The target is a putative pterin-4-alpha-carbinolamine dehydratase from Chloroflexota.

Target sequence: MAHTPLTDEQIAESLETLPGWTRQGETLTRTYALPSYMAGLAFACAVGTVCEGLDHHPDLFIGWKKVTVSFTTHDAGSRITEWDVKAARAVDTLGYPNA

Starting minibinder: GSEEELDRRFRRLIREQKRIMKRQFEARGYEVEVSDDSIVVYEDGEPFLVLKSEALRIMLEKAPEEFLEFLRGYGLDTRKFREAYRREF

Structure prediction before any mutation:
């Protein structure tokens, strides 16, 4: 199926249902604060596992007691698509509080 | 119908997977909280790993071998998880 870039209005509407996620250029991005570095690694692995189930993967930045998750669709010219929104929602289903 | 039966199988499987996770994480010194909606593993009183049942459904349905690999990363013994999966599928 073709990966159609979302319009700016569609992205804004999608973000209304994705608390904690922001648009940063052509990515949907969220940063999680974790109580330890190892909790951050555990979170990153859980994100990777659920995203493998969707066959849509983020970039992950693992810092000191924080993890940033960033989605874009490379096949759509590195633009935000509905697949990025779906994946962000799947990350939300992990149920981590904050950030 | 068959979609309803599939959902029932996954609900049973998720419940059993959470039970096995609780047992094995507790044996390794973690405190674990299981509910209908989630499993939370605590280290030193702080959430270390959080999995809502909805995320487990995605993992078990779409990436079951990767889920086992994820569990092995914590040193868990995946034989019971695999046995439970085979009982339903």
């Amino acid at each position: 199926m073709a990966h159609t870039p979302l319009t700016d209005e569609q992205i804004a509407e999608s973000l209304e249902t994705l608390p904690g996620w922001t648009r940063q250029g052509e990515t949907l991005t969220r940063t999680y604060a974790l109580p330890s570095y190892m909790a951050g690694l555990a979170f990153a692995c859980a994100v990777g596992t659920v995203c493998e189930g969707l066959d849509h993967h983020p970039d992950l930045f693992i810092g000191w007691k924080k993890v940033t998750v960033s989605f874009t669709t490379h096949d759509a010219g590195s633009r935000i698509t509905e697949w990025d929104v779906k994946a962000a929602r799947a990350v939300d289903t992990l149920g981590y509080p904050n950030a | 119908g068959s979609e309803e039966e599939l959902d029932r199988r996954f609900r049973r499987l998720i419940r059993e997977q959470k039970r096995i996770m609780k047992r094995q994480f507790e044996a390794r010194g973690y405190e674990v909280e299981v509910s209908d909606d989630s499993i939370v593993v605590y280290e030193d009183g702080e959430p270390f790993l959080v999995l809502k049942s909805e995320a487990l459904r995605i993992m078990l349905e779409k990436a079951p071998e990767e889920f086992l690999e994820f569990l092995r990363g914590y040193g868990l013994d995946t034989r019971k998880f695999r046995e439970a999966y085979r009982r339903e599928f």

All structures and effects described here come from computer prediction, and none was measured in an experiment.

## Variant 1: Y74F

Binder Y74 lies in helix 3, and its contacts are unknown because the starting design cannot be placed reliably on the target. What happens when Y74F removes its hydroxyl?

The mutation is predicted to strengthen binding greatly, and this variant becomes the working design. F74 rests against target A42. A plain aromatic ring probably suits this small nonpolar residue better than one carrying a hydroxyl, which is costly to bury without a hydrogen-bond partner.

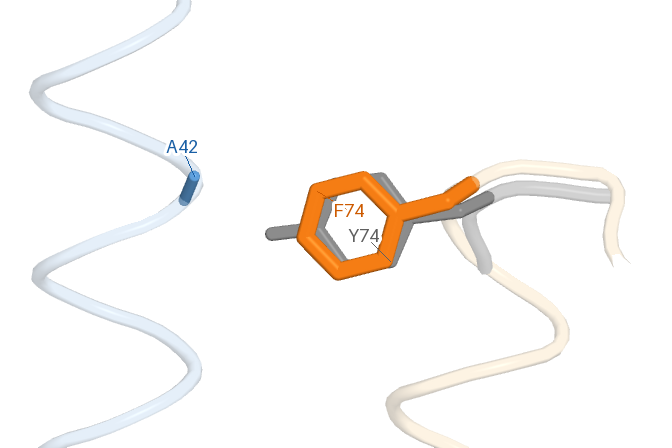
Y74F beside target A42, with the old side chain in gray, the new one in orange and target residues in blue. Each close-up shows one of several predicted models, with close polar atoms joined by dashes; the text counts only contacts that most of the models share.

## Variant 2: K52R

In binder strand 3, K52 lies against target T93, L94 and G95, and its backbone hydrogen-bonds to that of L94. Does K52R, which keeps the positive charge, make a difference?

It is predicted to bind better, so R52 is carried forward. Arginine retains the backbone bond and the packing on L94 and G95, though not on T93. The contacts do not explain the gain.

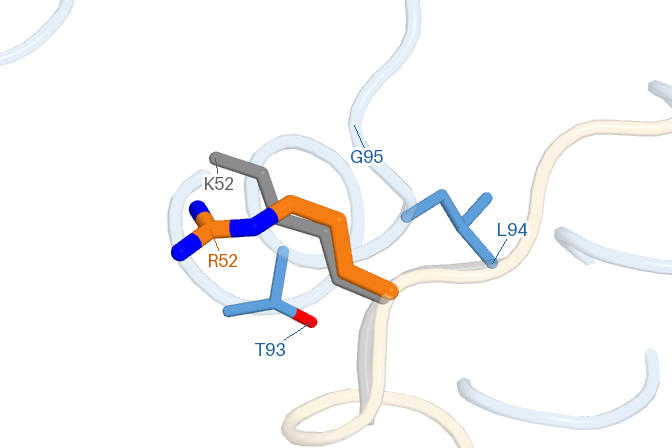
K52R with target T93, L94 and G95.

## Variant 3: P47V/E66S

Binder P47, in strand 3, grazes target P35 and A39. Binder E66, in helix 3, presses against target E52, putting two negative charges close together. How does P47V/E66S fare?

The pair is predicted to strengthen binding, and both mutations join the working design. V47 makes the same faint contacts as proline, S66 just reaches target T49 and E52, and binder L49 now meets target A42. Relief of charge repulsion is a plausible cause, but valine also suits a strand better than proline does, and neither mutation is tested alone.

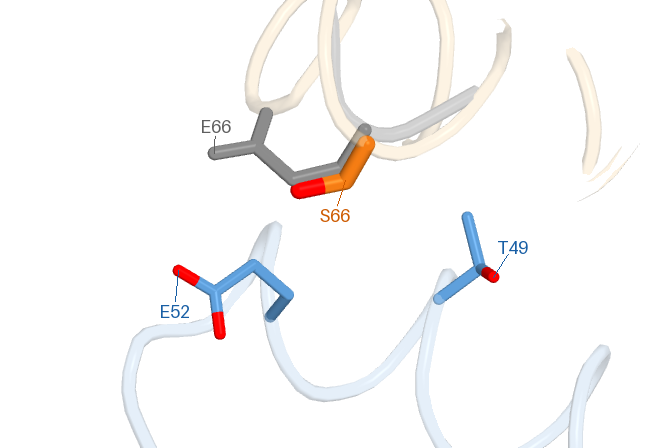
E66S near target T49 and E52.

## Variant 4: V50L/F67Y

Binder V50, in strand 3, contacts target G95 and Y96 and hydrogen-bonds to Y96 through its backbone. Binder F67, in helix 3, brushes target T49. What follows from enlarging both with V50L/F67Y?

This variant is predicted to bind better and becomes the working design. L50 and Y67 touch the same target residues as their predecessors, and the backbone bond remains. Leucine may fit more snugly against the target loop, although the contacts cannot show which mutation matters.

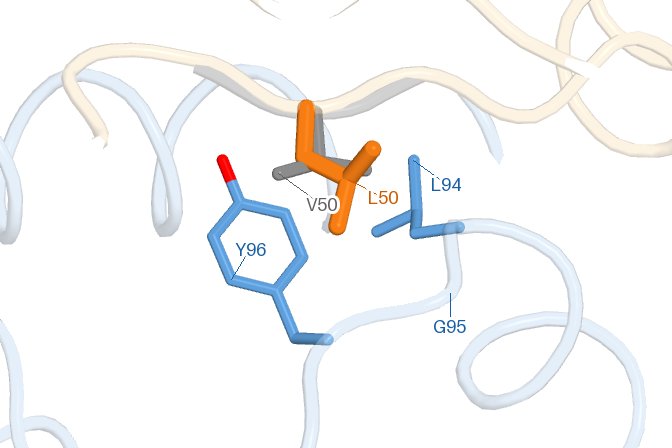
V50L alongside target L94, G95 and Y96.

## Variant 5: M59L

From binder helix 2, M59 reaches target A46, T49 and V50. M59L substitutes another hydrophobic residue of similar size, so are the two interchangeable?

The change is predicted to weaken binding sharply, and M59 stays. L59 still contacts T49 and V50 but misses A46, while binder A63 loses touch with target E52. Methionine's long, unbranched chain probably reaches along this target helix in a way that leucine cannot.

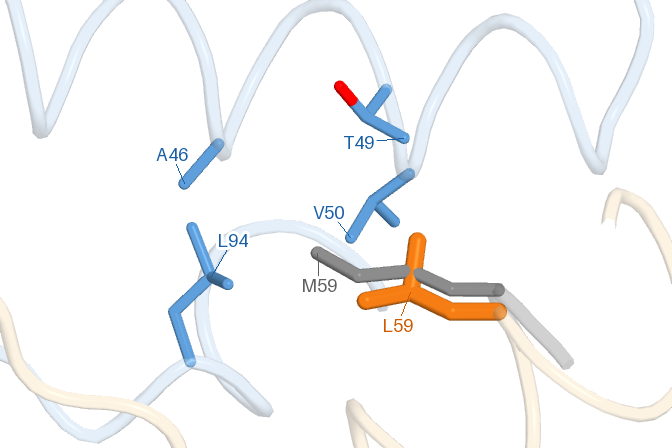
M59L among target A46, T49, V50 and L94.

## Variant 6: S66V

Binder S66, in helix 3, makes only glancing contact with target T49 and E52. What does the larger, nonpolar side chain of S66V do here?

The variant is predicted to bind far worse and is discarded. It has no reliable bound structure, so its contacts are unknown. A branched, greasy side chain may sit poorly beside the charged E52, and valine is also unfavorable in helices. Light contact evidently does not make a position safe to change.

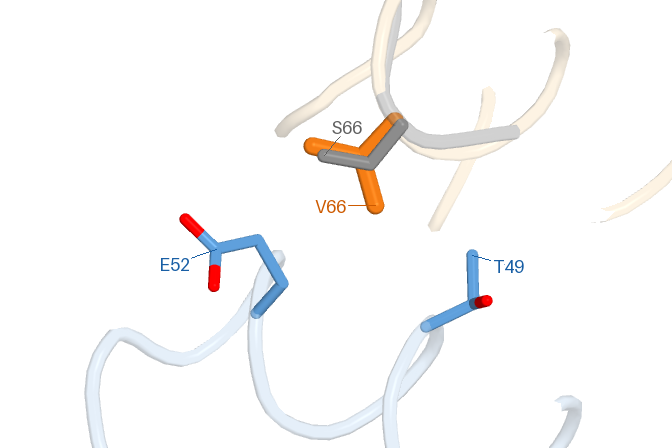
S66V laid onto the earlier design's pose, near target T49 and E52.

## Variant 7: L49K/A55L

Binder L49, in strand 3, touches target A42, while binder A55, in helix 2, sits against target T93 and L94. What is the effect of L49K/A55L?

Together they are predicted to weaken binding severely, and neither is kept. The binder can no longer be placed with confidence. Lysine may bring a charge into a nonpolar patch, or leucine may crowd a space that fits alanine. Either could be responsible.

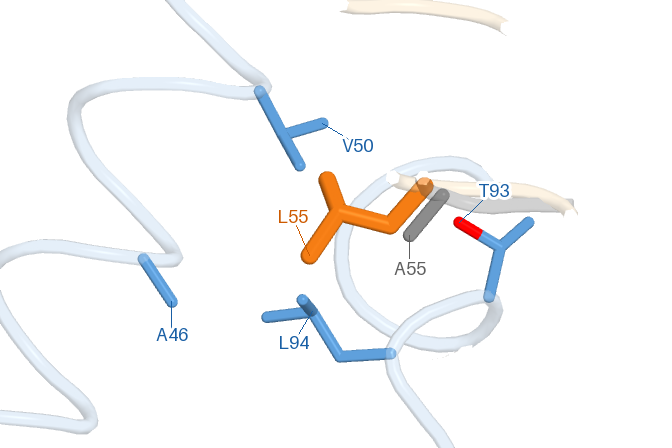
A55L superimposed on the earlier design's pose, with target A46, V50, T93 and L94.

## Variant 8: R52H/E54M

Binder R52 pairs its backbone with target L94 and lies along L94 and G95. Nearby in helix 2, binder E54 contacts target T93. How does the design respond to R52H/E54M?

It is predicted to bind much worse, leaving the working design unchanged. No dependable arrangement of the complex emerges. Histidine is shorter and stiffer than arginine, and methionine removes a charge that may favor the water around the interface, but their effects cannot be separated.

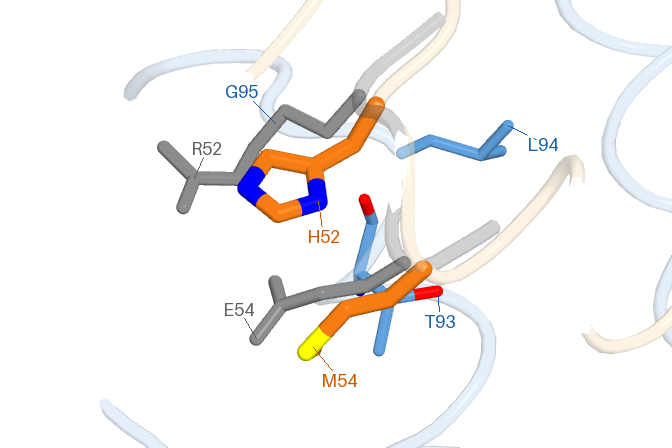
R52H/E54M laid onto the earlier design's pose, beside target T93, L94 and G95.

## Variant 9: F48K/M59Y

Binder F48, in strand 3, covers target M38, A39 and A42, and binder M59 spans target A46, T49 and V50. What does F48K/M59Y do to these patches?

The combination is predicted to weaken binding greatly and is set aside. With no trustworthy bound structure, the cause can only be inferred. Lysine replaces a ring with a charged chain on a hydrophobic surface, and tyrosine may be too broad and rigid for methionine's place.

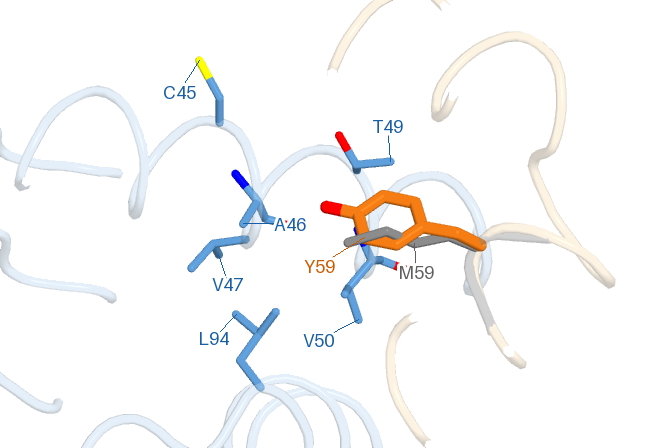
M59Y overlaid on the earlier design's pose, among target C45, A46, V47, T49, V50 and L94.

## Variant 10: L50R/F70Y

Binder L50 lies on target G95 and Y96, with a backbone hydrogen bond to Y96. In helix 3, binder F70 rests on target C45, A46 and T49. What comes of making both more polar with L50R/F70Y?

This variant is predicted to bind far worse, so L50 and F70 remain. R50 keeps leucine's contacts, but Y70 loses T49. Binder F48 also comes away from target A39, and binder L49 from target A42. The added hydroxyl may disturb packing along the target helix, though the arginine could contribute too.

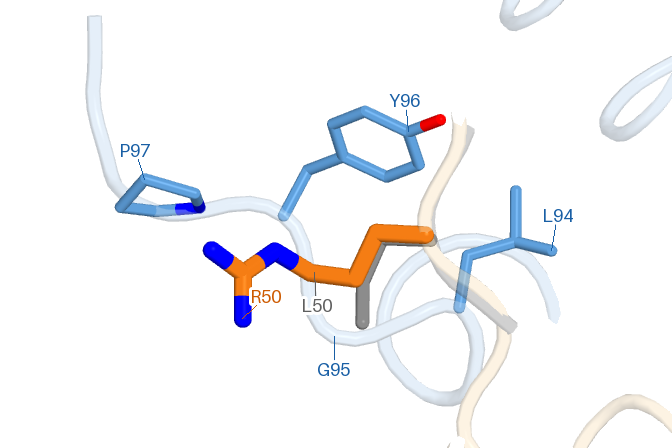
L50R next to target L94, G95, Y96 and P97.

## Variant 11: R52Q

Binder R52 contacts target L94 and G95 and forms a backbone hydrogen bond with L94. Does its charge matter when R52Q replaces it with a neutral amide?

Binding is predicted to stay about the same, and the working design keeps R52. Glutamine preserves both the bond and the packing. This suggests that a positive charge is unnecessary, and that another fairly long, polar side chain can do the job.

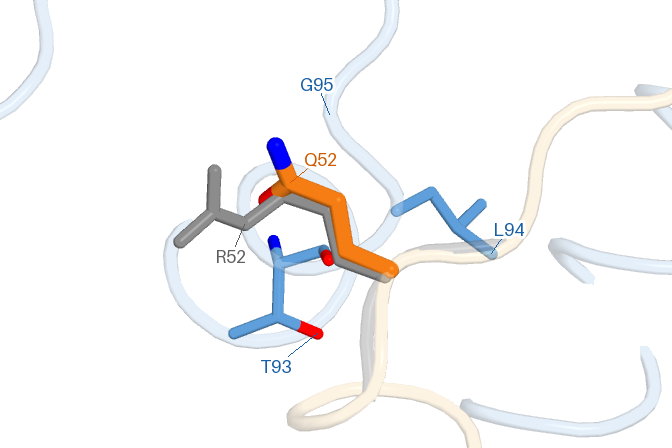
R52Q with target T93, L94 and G95.

## Variant 12: R52L/K62H

Binder R52 runs along target L94 and G95, and binder K62, in helix 2, touches target G53. What happens when R52L/K62H replaces both basic residues?

The result is predicted to bind much worse and is not carried forward. Its position on the target is uncertain. Leucine lacks the polar tip shared by arginine and glutamine, and histidine lacks lysine's reach. Either loss might matter.

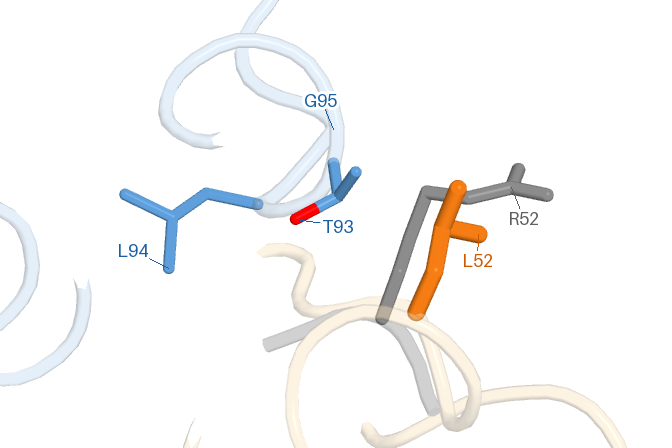
R52L placed on the earlier design's pose, near target T93, L94 and G95.

## Variant 13: M59S

Binder M59 sits against target A46, T49 and V50. How does the small, polar side chain of M59S perform there?

It is predicted to weaken binding by a wide margin, so methionine is retained. S59 hardly reaches T49 and V50 and loses A46 altogether, probably leaving a gap. As with leucine, the result points to a need for nonpolar length at this position.

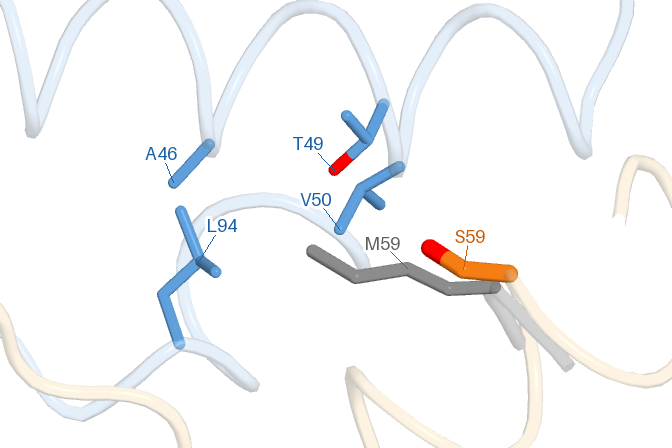
M59S among target A46, T49, V50 and L94.

## Variant 14: E46Y

In strand 3, binder E46 touches P35 in a target loop. Aromatic rings often stack against proline, so what does E46Y bring?

The variant is predicted to bind worse, and E46 stays. Y46 contacts P35 just as glutamate does and gains no other partner. The contacts give no clear reason for the decline.

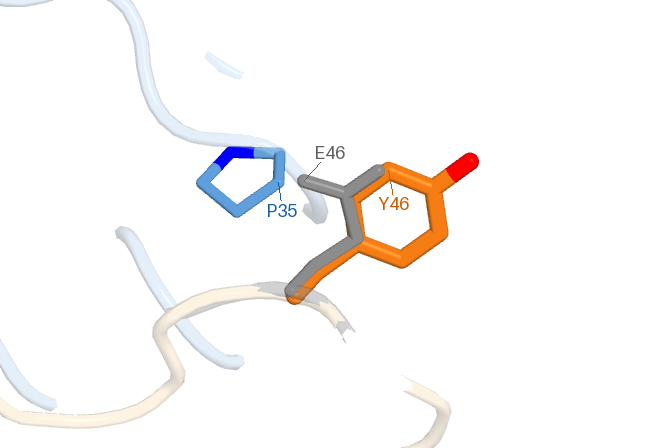
E46Y beside target P35.

## Variant 15: F48E/R52Q

Binder F48 lies over target M38, A39 and A42, while binder R52 contacts target L94 and G95. What is the outcome of F48E/R52Q?

The pair is predicted to weaken binding drastically and is dropped. Q52 keeps arginine's contacts, but E48 only skims target S36, M38, A39, A42 and Y96. Binder L49 loses target A42, and binder F70 loses target T49. Since R52Q alone makes little difference, F48E is the likely cause: a carboxylate is a poor substitute for a ring on this hydrophobic patch.

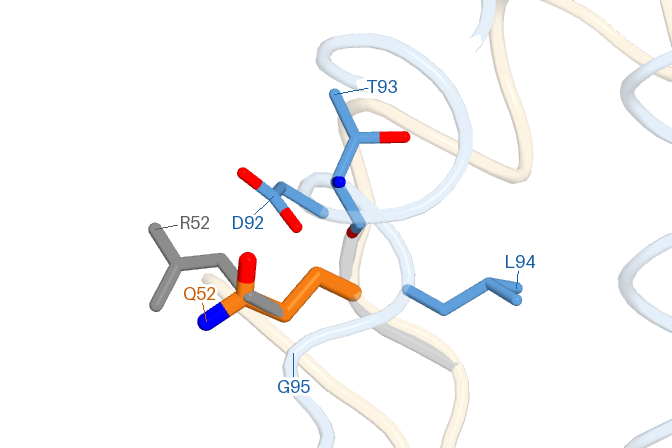
R52Q near target D92, T93, L94 and G95.

## Variant 16: L50V/R52K

Binder L50 and R52 line the target loop from L94 to Y96, each making a backbone hydrogen bond. What if L50V/R52K restores their starting residues?

This variant is predicted to bind worse, so L50 and R52 are kept. Both bonds survive, and K52 adds a contact with target T93. Binder I58 gains target G53, while binder A55 loses T93. The decline agrees with variants 2 and 4, but these small shifts neither explain it nor apportion it between the mutations.

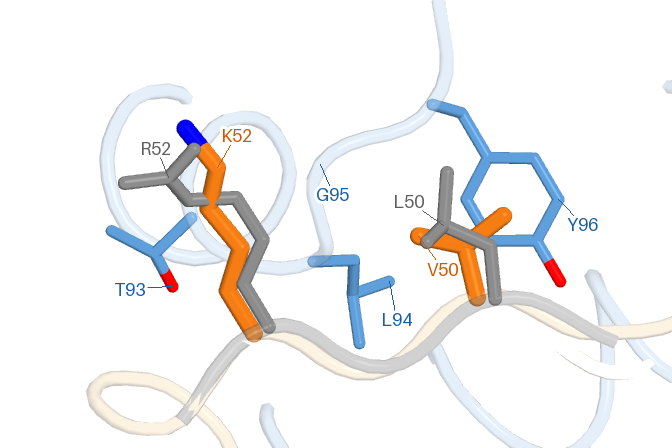
L50V/R52K along target T93, L94, G95 and Y96.

## Variant 17: R52M

Binder R52 lies against target L94 and G95, bonded to the L94 backbone. Can R52M, which offers a long chain without a polar tip, take its place?

The mutation is predicted to weaken binding greatly and is rejected. M52 instead contacts target L41 and A42, the bond to L94 is gone, and binder L49 loses A42. The binder appears to have shifted, perhaps because a hydrophobic side chain here favors a different patch. A polar tip may help preserve the original alignment.

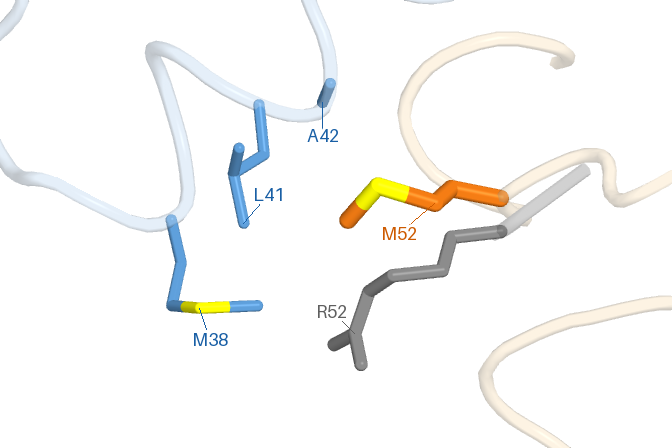
R52M with target M38, L41 and A42, showing the old binder laid onto the new pose.

## The resulting design

The best design overall is variant 4, which carries P47V/V50L/K52R/E66S/F67Y/Y74F. It is predicted to bind far better than the starting design, with a confidently modelled interface.

Final sequence: GSEEELDRRFRRLIREQKRIMKRQFEARGYEVEVSDDSIVVYEDGEVFLLLRSEALRIMLEKAPESYLEFLRGFGLDTRKFREAYRREF

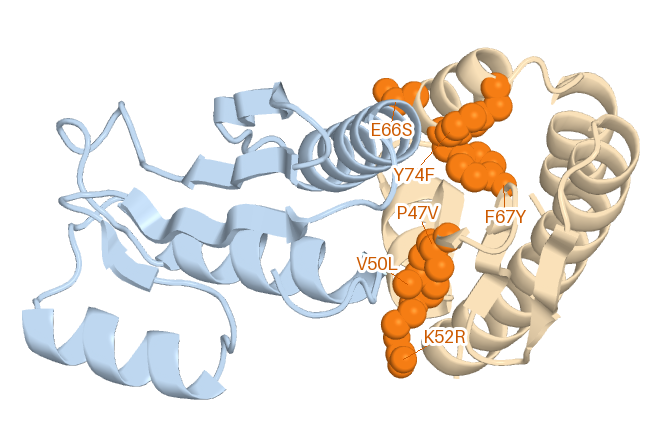
The whole final complex, with the target in pale blue, the binder in pale orange and side chains that differ from the start as orange spheres.

## What this target wants

The predictions favor nonpolar coverage of the target helix from M38 to V50. Binder F48, L49 and F74 gather around target A42, F70 covers target C45, A46 and T49, and M59 spans target A46, T49 and V50. The clearest preferences are for phenylalanine over tyrosine at binder position 74, for long, flexible methionine at 59, and for a hydrophobic ring over a charge at 48.

Along target L94 to Y96, they favor a binder strand that makes backbone hydrogen bonds from positions 50 and 52. Arginine or glutamine serves best at 52, and leucine is the tentative choice at 50. Near target E52, small, neutral serine suits binder position 66.

The predictions argue against leucine or serine at binder position 59, valine at 66, methionine at 52 and tyrosine at 46. Charges at 49 or 50, extra bulk at 55 and a hydroxyl at 70 also look risky, although each was tried only alongside another mutation.